# A helical minibinder against a DUF6471 domain

The surface covered by the binder was a largely nonpolar stretch of a DUF6471 domain-containing protein from an unclassified Phenylobacterium. Rich in methionine and leucine, it was formed by helices and adjoining loops, with polar groups at its margins.

Target sequence, possibly one domain of the full protein: MQNWTDMPHRIIRTEMTKRGINYAGLVERFARIGIIENERSLRNKVARSTFSATFMLQCMVAMDMMVLDLGGYEMPQPAGPIIAGE

Starting design, a 79-residue minibinder: MFETFEEFEAWAESVSVPPRVKRLAIRMVEVASNFLRRVEEAGGGDSEEAEEMRRFARRAFRDALREAGDLLDDYLRNQ

The predicted pose of the binder on its target:
């Protein structure tokens, strides 16, 4: 599994958890920004191994992710010593 | 065609659309711009994974420019 494929997925799932937003809540937030989705569709899109850049954008806007702290997510790092937590 | 969030914002501020529509368009581009900036600041050097993430963030930004621009253009055409 490629790390970059997981990064957008991990960011969105982590933000949903931090904000207490389930998929029904995400449907409501999408509707607030004019995007009609259903819970099953969103669950499928978030569960995919790849994220479209457009879907990532929609999620970020829907959850008002204006201030994103990527330091809290494990960003892809060059191959080499990954010594964090050791 | 806009290159930066600041160029888009300046244009969006100049068009005659309802404040709610204007704010949404600006928010879309600003969120994508911030995401791209944070991905670039996080670094990762020349790793394939880091470069793929940067490409993904750049695509999200270009998509935001297109979608937000279309939103405002569509409103202006329907006045």
């Amino acid at each position: 599994m490629q790390n970059w494929t997981d990064m957008p997925h991990r960011i969105i799932r982590t933000e949903m958890t931090k904000r207490g937003i389930n998929y029904a809540g995400l449907v409501e937030r999408f509707a607030r920004i004019g995007i009609i989705e259903n819970e099953r569709s969103l669950r499928n899109k978030v569960a995919r191994s790849t994220f479209s850049a457009t879907f990532m954008l929609q999620c970020m806007v829907a959850m008002d992710m204006m201030v994103l702290d990527l330091g809290g997510y494990e960003m892809p790092q060059p191959a080499g010593p990954i010594i964090a937590g050791e | 065609m806009f290159e930066t969030f600041e160029e888009f914002e300046a244009w969006a501020e100049s068009v005659s659309v309802p404040p709610r529509v204007k704010r949404l368009a600006i928010r879309m581009v600003e969120v994508a711009s911030n995401f791209l900036r944070r991905v670039e600041e996080a670094g990762g050097g020349d790793s394939e994974e880091a470069e793929e993430m940067r490409r993904f963030a750049r695509r999200a930004f270009r998509d935001a420019l297109r979608e937000a621009g279309d939103l405002l253009d569509d409103y202006l055409r329907n006045q």

The binder met this surface with its second and third helices. From helix 2, V31 and F35 lay against a patch made of the target's M56, M60, M66 and L68, while R27 formed a salt bridge with the target's D64. From helix 3, M53 rested on the target's M7 and P8, and F56 touched its P8, F51, S52, A53 and M56.

All structures and binding effects described here were computed, and only experiments could confirm them. Each mutant was built from the best design so far and compared with it.

## 1. S47N and M53A

The first mutant combined S47N with M53A and was predicted to bind much more weakly. Binder S47, in a loop, had made no lasting contact with the target, whereas M53 in helix 3 had covered the target's M7 and P8. The mutant could not be placed reliably, so its contacts were unknown. Shortening methionine to alanine plausibly removed useful nonpolar surface, but an effect of the loop edit could not be excluded. Neither edit was kept.

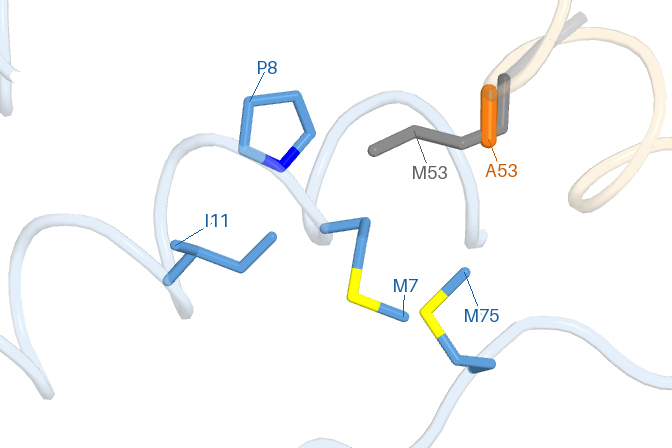
M53A, laid onto the earlier design's pose near target M7, P8, I11 and M75, with the old side chain gray, the new one orange and the target's residues blue. In every panel, a dashed line is a polar contact in that particular model; the text follows the consensus of the predictions, so the two can differ.

## 2. D63E and A64Q

Together, D63E and A64Q in helix 3 led to much weaker predicted binding. Binder D63 had formed a hydrogen bond with the target's T54, and A64 had sat against its L57. Again, no trustworthy arrangement of the complex emerged. The longer glutamate may have spoiled the hydrogen bond, or glutamine may have been too large and polar beside the leucine. These possibilities could not be separated, and the starting design was retained.

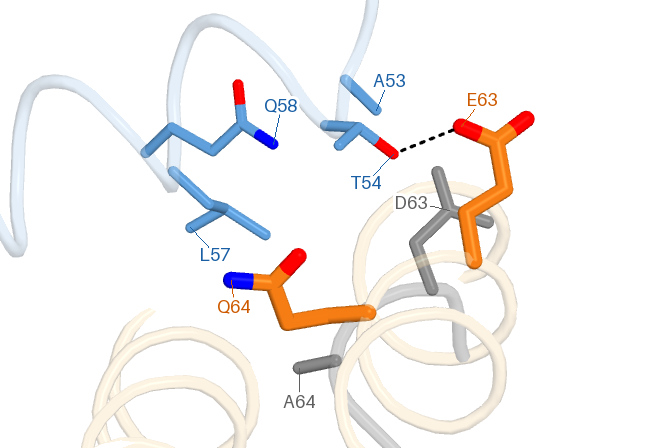
D63E and A64Q beside target A53, T54, L57 and Q58.

## 3. M53F

With M53F alone, the binder was predicted to bind more tightly. The phenylalanine in helix 3 preserved methionine's contacts with the target's M7 and P8 and also reached its W4, as did the binder's nearby F56. A broad, rigid ring suits tryptophan and proline neighbours, and fuller coverage of this nonpolar patch probably accounted for the gain. This mutant became the best design so far.

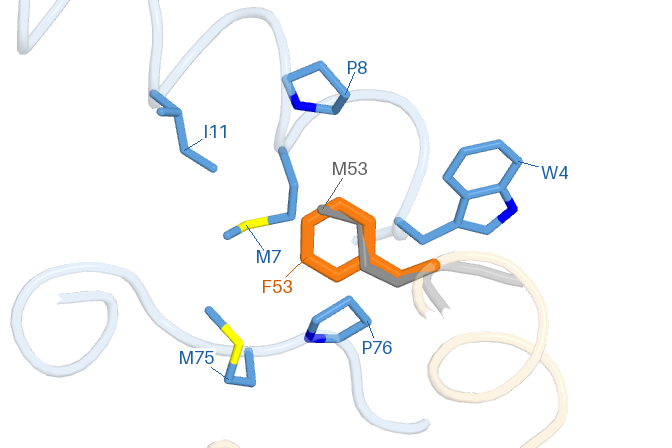
M53F among target W4, M7, P8, I11, M75 and P76.

## 4. G43F

The G43F mutant was predicted to bind much more tightly. Glycine, in the loop following helix 2, had offered no side chain and held no steady contact. Phenylalanine settled among the target's M7, L70, Y73, E74 and M75. The binder's E49 also gained contacts with the target's N3 and M75, along with a hydrogen bond to the backbone of its W4.

The ring appeared to fill a mostly hydrophobic recess that had gone unused, drawing the loop into the interface. G43F was carried forward with M53F.

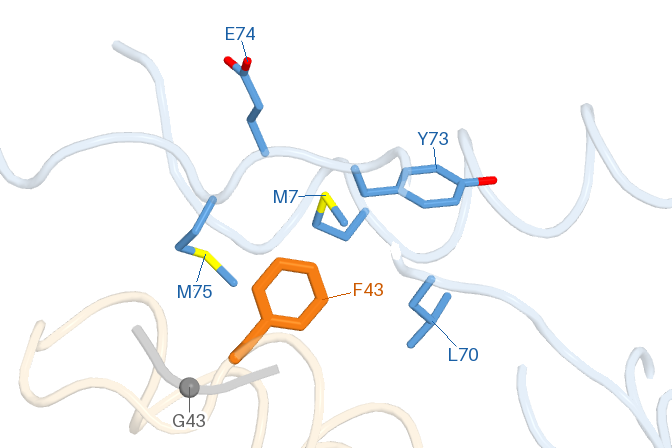
G43F with target M7, L70, Y73, E74 and M75.

## 5. E52G

After E52G, predicted binding was about the same. The glutamate in helix 3 had leaned on the target's W4, which glycine only grazed, and the hydrogen bond from binder E49 to the W4 backbone disappeared. Neither interaction seemed to contribute much on balance. The edit was not adopted.

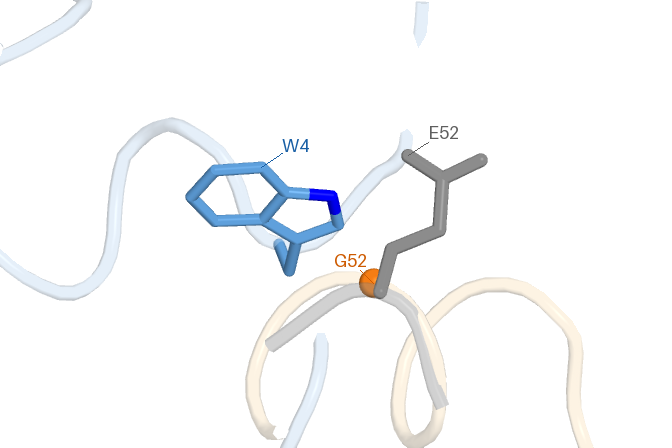
E52G next to target W4.

## 6. R38A and A60V

The mutant carrying R38A and A60V was predicted to bind more tightly. In helix 2, alanine gave up the arginine's hydrogen bond to the backbone of target L68 but stayed in contact with target L68 and L70. In helix 3, A60 had scarcely reached the target's A53 and L57, whereas valine fitted against both and against its M56. Binder R27 also gained a contact with target V61.

Valine may have filled a small nonpolar gap, and removing arginine may have spared a charged group an oily setting. Neither edit was tested alone, so the gain belonged to the pair, and both entered the best design so far.

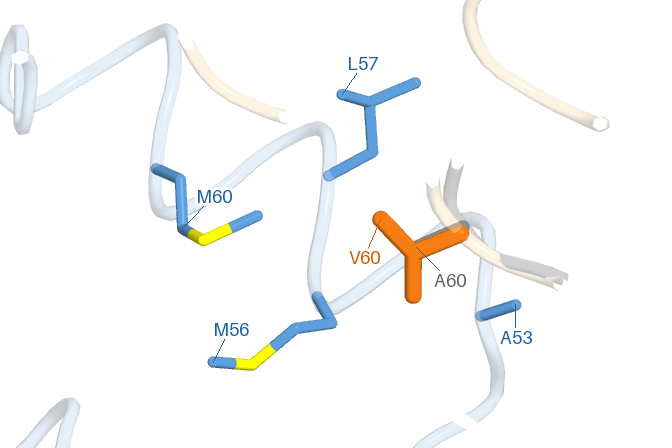
A60V facing target A53, M56, L57 and M60.

## 7. V60F

A mutant with V60F was predicted to bind much more weakly. Phenylalanine touched the same target residues as valine, A53, M56 and L57, and extended to M60, while binder M28 gained a contact with target L57. However, the binder's R27, E49 and F56 lost contacts with the target's V61, W4 and F51, respectively.

Such scattered changes suggested that the ring was too bulky and shifted the binder on the surface. A side chain can touch more of a target and still worsen the overall fit. Valine stayed.

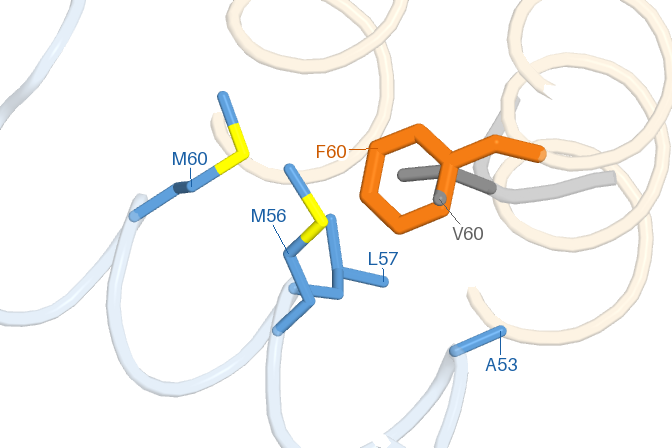
V60F with target A53, M56, L57 and M60.

## 8. R59E

R59E reversed a charge in helix 3 and left predicted binding essentially unchanged. Glutamate lay against the target's A53 just as arginine had, although binder R27 lost a contact with target V61. Both side chains have a short or long hydrocarbon stem that can touch an alanine, and the charge at the tip apparently mattered little. R59 was retained.

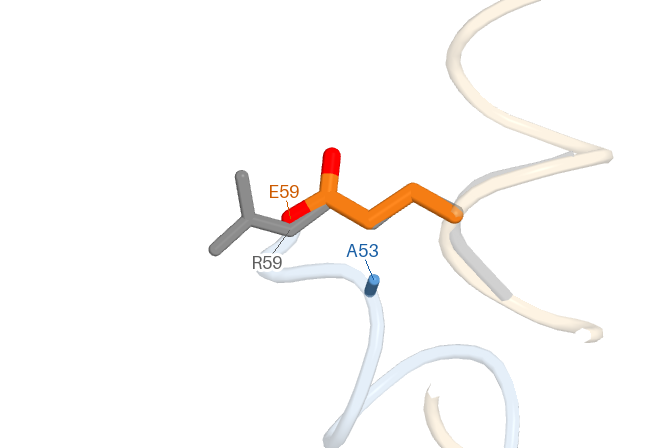
R59E beside target A53.

## 9. E52G

E52G was tried again, now with A38 and V60 present, and was predicted to bind about as tightly as the best design so far. Glycine once more made only a glancing contact with the target's W4. Binder E49 lost its hydrogen bond and its packing with W4, and binder R27 its packing with target V61. The result supported the inference that these contacts were dispensable, and the edit was set aside.

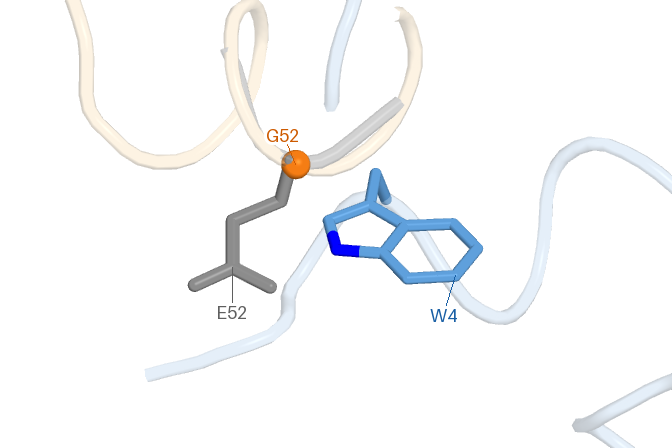
E52G and the neighbouring target W4.

## 10. R27K

No appreciable change in binding was predicted for R27K in helix 2. Lysine kept the salt bridge with the target's D64 and the contact with its V61, but lacked arginine's hydrogen bond to the V61 backbone. Elsewhere, binder E49 no longer rested on target W4. Either long, positively charged side chain seemed adequate here, and arginine remained in place.

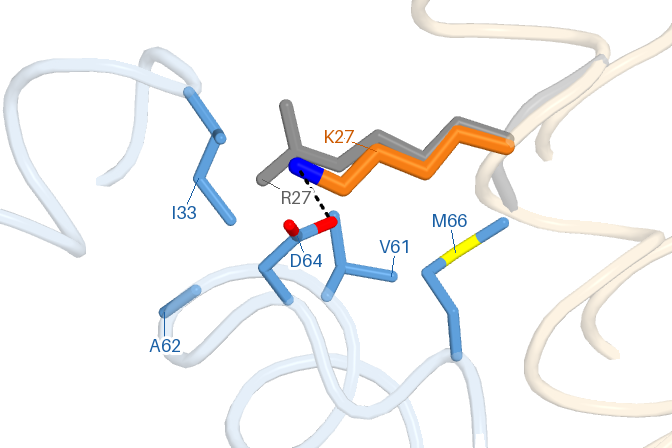
R27K near target I33, V61, A62, D64 and M66.

## 11. L24Y

The L24Y mutant was predicted to bind about as well as the best design so far. Leucine in helix 2 had touched the target's I33, and tyrosine spanned both I33 and V61. Binder M28 gained a contact with target L57, while binder R27 lost one with target V61. The position evidently had room for a ring, but the altered packing brought no net benefit, and the edit was not kept.

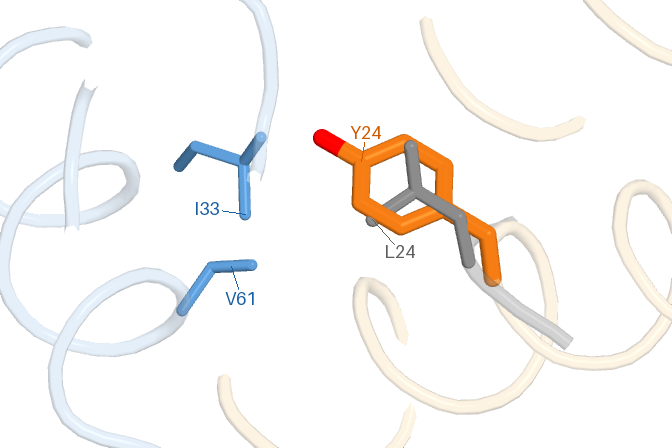
L24Y against target I33 and V61.

## 12. F43I

F43I weakened the predicted binding. The loop phenylalanine had nestled among the target's M7, L70, Y73 and M75, but isoleucine touched W4 instead. Binder E49 lost its contacts with target N3 and M75 and its hydrogen bond to W4. New contacts from binder R27 to target M66 and from binder A50 to target W4 did not compensate.

Although hydrophobic, isoleucine is shorter and branches close to the backbone, which probably kept it out of the recess. F43 was retained.

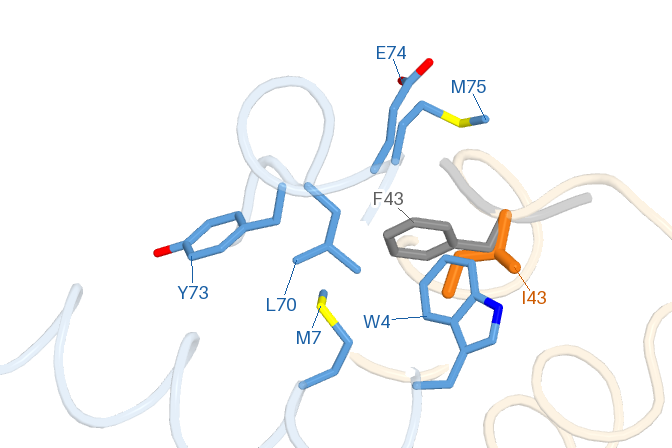
F43I with target W4, M7, L70, Y73, E74 and M75.

## 13. E49N

With E49N in helix 3, the binder was predicted to bind about equally well. Asparagine kept the contacts with the target's N3, W4 and M75 but no longer reached its P78, and it formed a hydrogen bond to the backbone of target P76 instead of W4. Binder R27 also lost a contact with target V61. One polar interaction seemed to substitute for another, with no need for a negative charge. The edit was not carried forward.

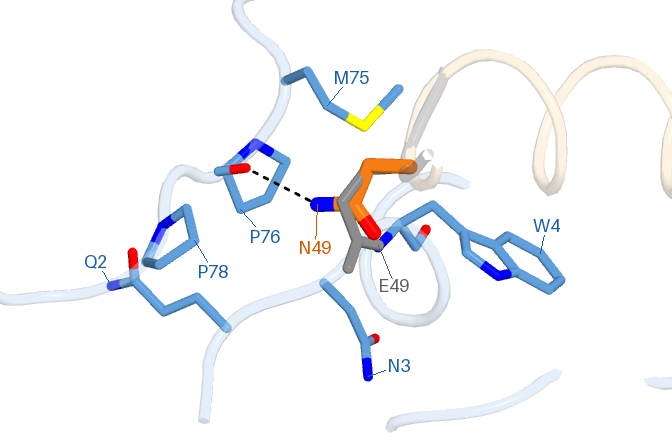
E49N among target Q2, N3, W4, M75, P76 and P78.

## 14. F35R

For F35R, much weaker binding was predicted. The phenylalanine in helix 2 had been seated on the target's M56, M60 and L68, and the arginine mutant yielded no dependable model of the complex. Burying a charge among nonpolar side chains costs hydration without supplying a partner, which was the likely reason, together with the loss of the ring. The edit was discarded.

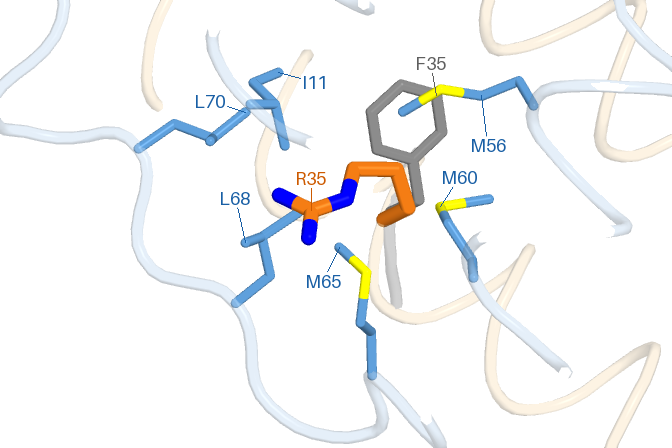
F35R, laid onto the earlier design's pose near target I11, M56, M60, M65, L68 and L70.

## 15. E52Q

The E52Q edit made little difference to predicted binding. Glutamine lay on the target's W4 as glutamate had, and binder F43 picked up a contact with target E74. Taken with the glycine mutants, this suggested that neither charge nor length mattered much at this helix 3 position. E52 stayed.

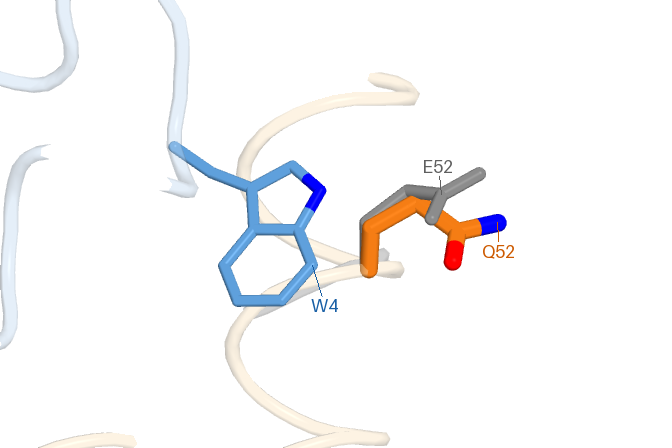
E52Q alongside target W4.

## 16. F43H

With F43H, the binder was predicted to bind more weakly. Where phenylalanine had engaged the target's M7, L70, Y73 and M75, histidine merely brushed M75. Binder E49 lost its hydrogen bond to target W4 and its contact with target M75. Histidine is aromatic but smaller and more polar, so a flat ring alone was apparently insufficient for this recess. The edit was rejected.

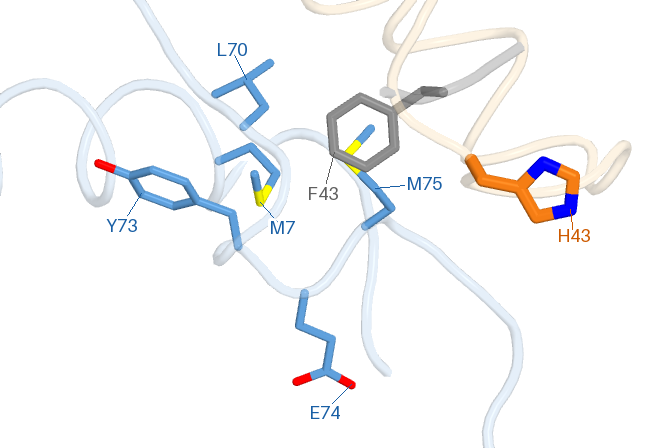
F43H near target M7, L70, Y73, E74 and M75.

## 17. F43M

The F43M mutant was predicted to bind more weakly than the best design so far. Methionine kept the contact with the target's M75 but lost those with its M7, L70 and Y73. Binder E49 came away from target W4 and M75, and binder F53 from target M75. A slender, flexible chain probably could not fill the space as the ring had. Considered with isoleucine and histidine, it pointed to a need for both breadth and nonpolar character, and F43 remained.

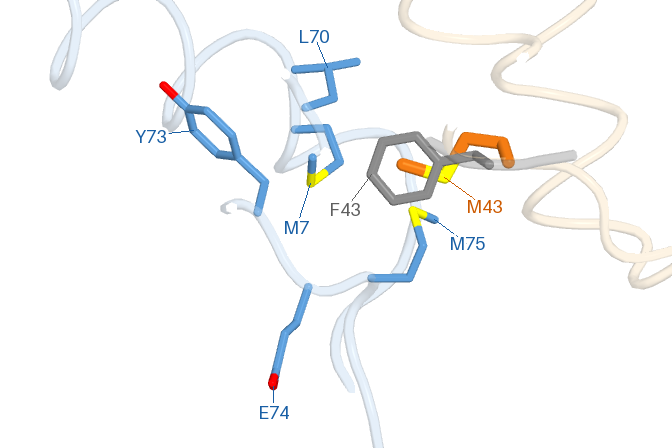
F43M beside target M7, L70, Y73, E74 and M75.

## The final design

The best design overall was mutant 6, which differed from the start by R38A, G43F, M53F and A60V. It was predicted to bind much more tightly than the starting design, with a confidently modelled interface.

Final sequence: MFETFEEFEAWAESVSVPPRVKRLAIRMVEVASNFLRAVEEAFGGDSEEAEEFRRFARRVFRDALREAGDLLDDYLRNQ

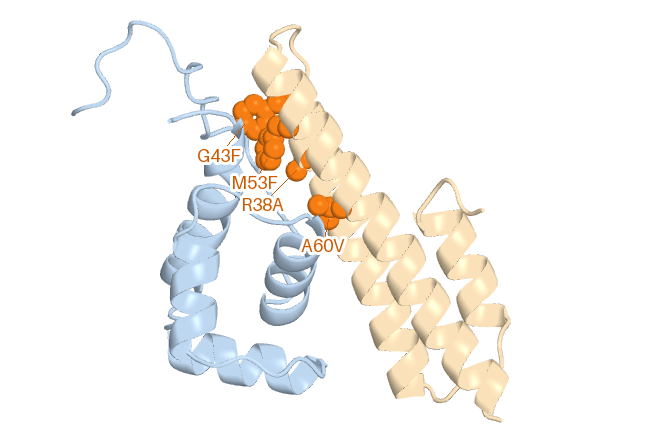
The final complex, with the target pale blue, the binder pale orange and the side chains that differ from the start shown as orange spheres.

## What the target wanted from a binder

The predictions favored nonpolar side chains matched in size and shape to their sites. Phenylalanine was preferred at binder position 43, among the target's M7, L70, Y73 and M75, and at position 53, over its W4, M7 and P8. Binder F35 covered the target's M56, M60 and L68. Beside the target's A53, M56 and L57, the modest bulk of valine suited binder position 60, although its benefit was seen only together with R38A. Binder V31 and F56 also lay in this nonpolar interface but were never varied.

Other positions were more forgiving. Binder position 27 accepted arginine or lysine opposite the target's D64, and the edits at binder positions 24, 49, 52 and 59 barely altered predicted binding.

The predictions argued against arginine at binder position 35, phenylalanine at 60, and narrower or more polar side chains at 43. They also disfavored the pairs S47N with M53A and D63E with A64Q, without showing which edit in each was responsible.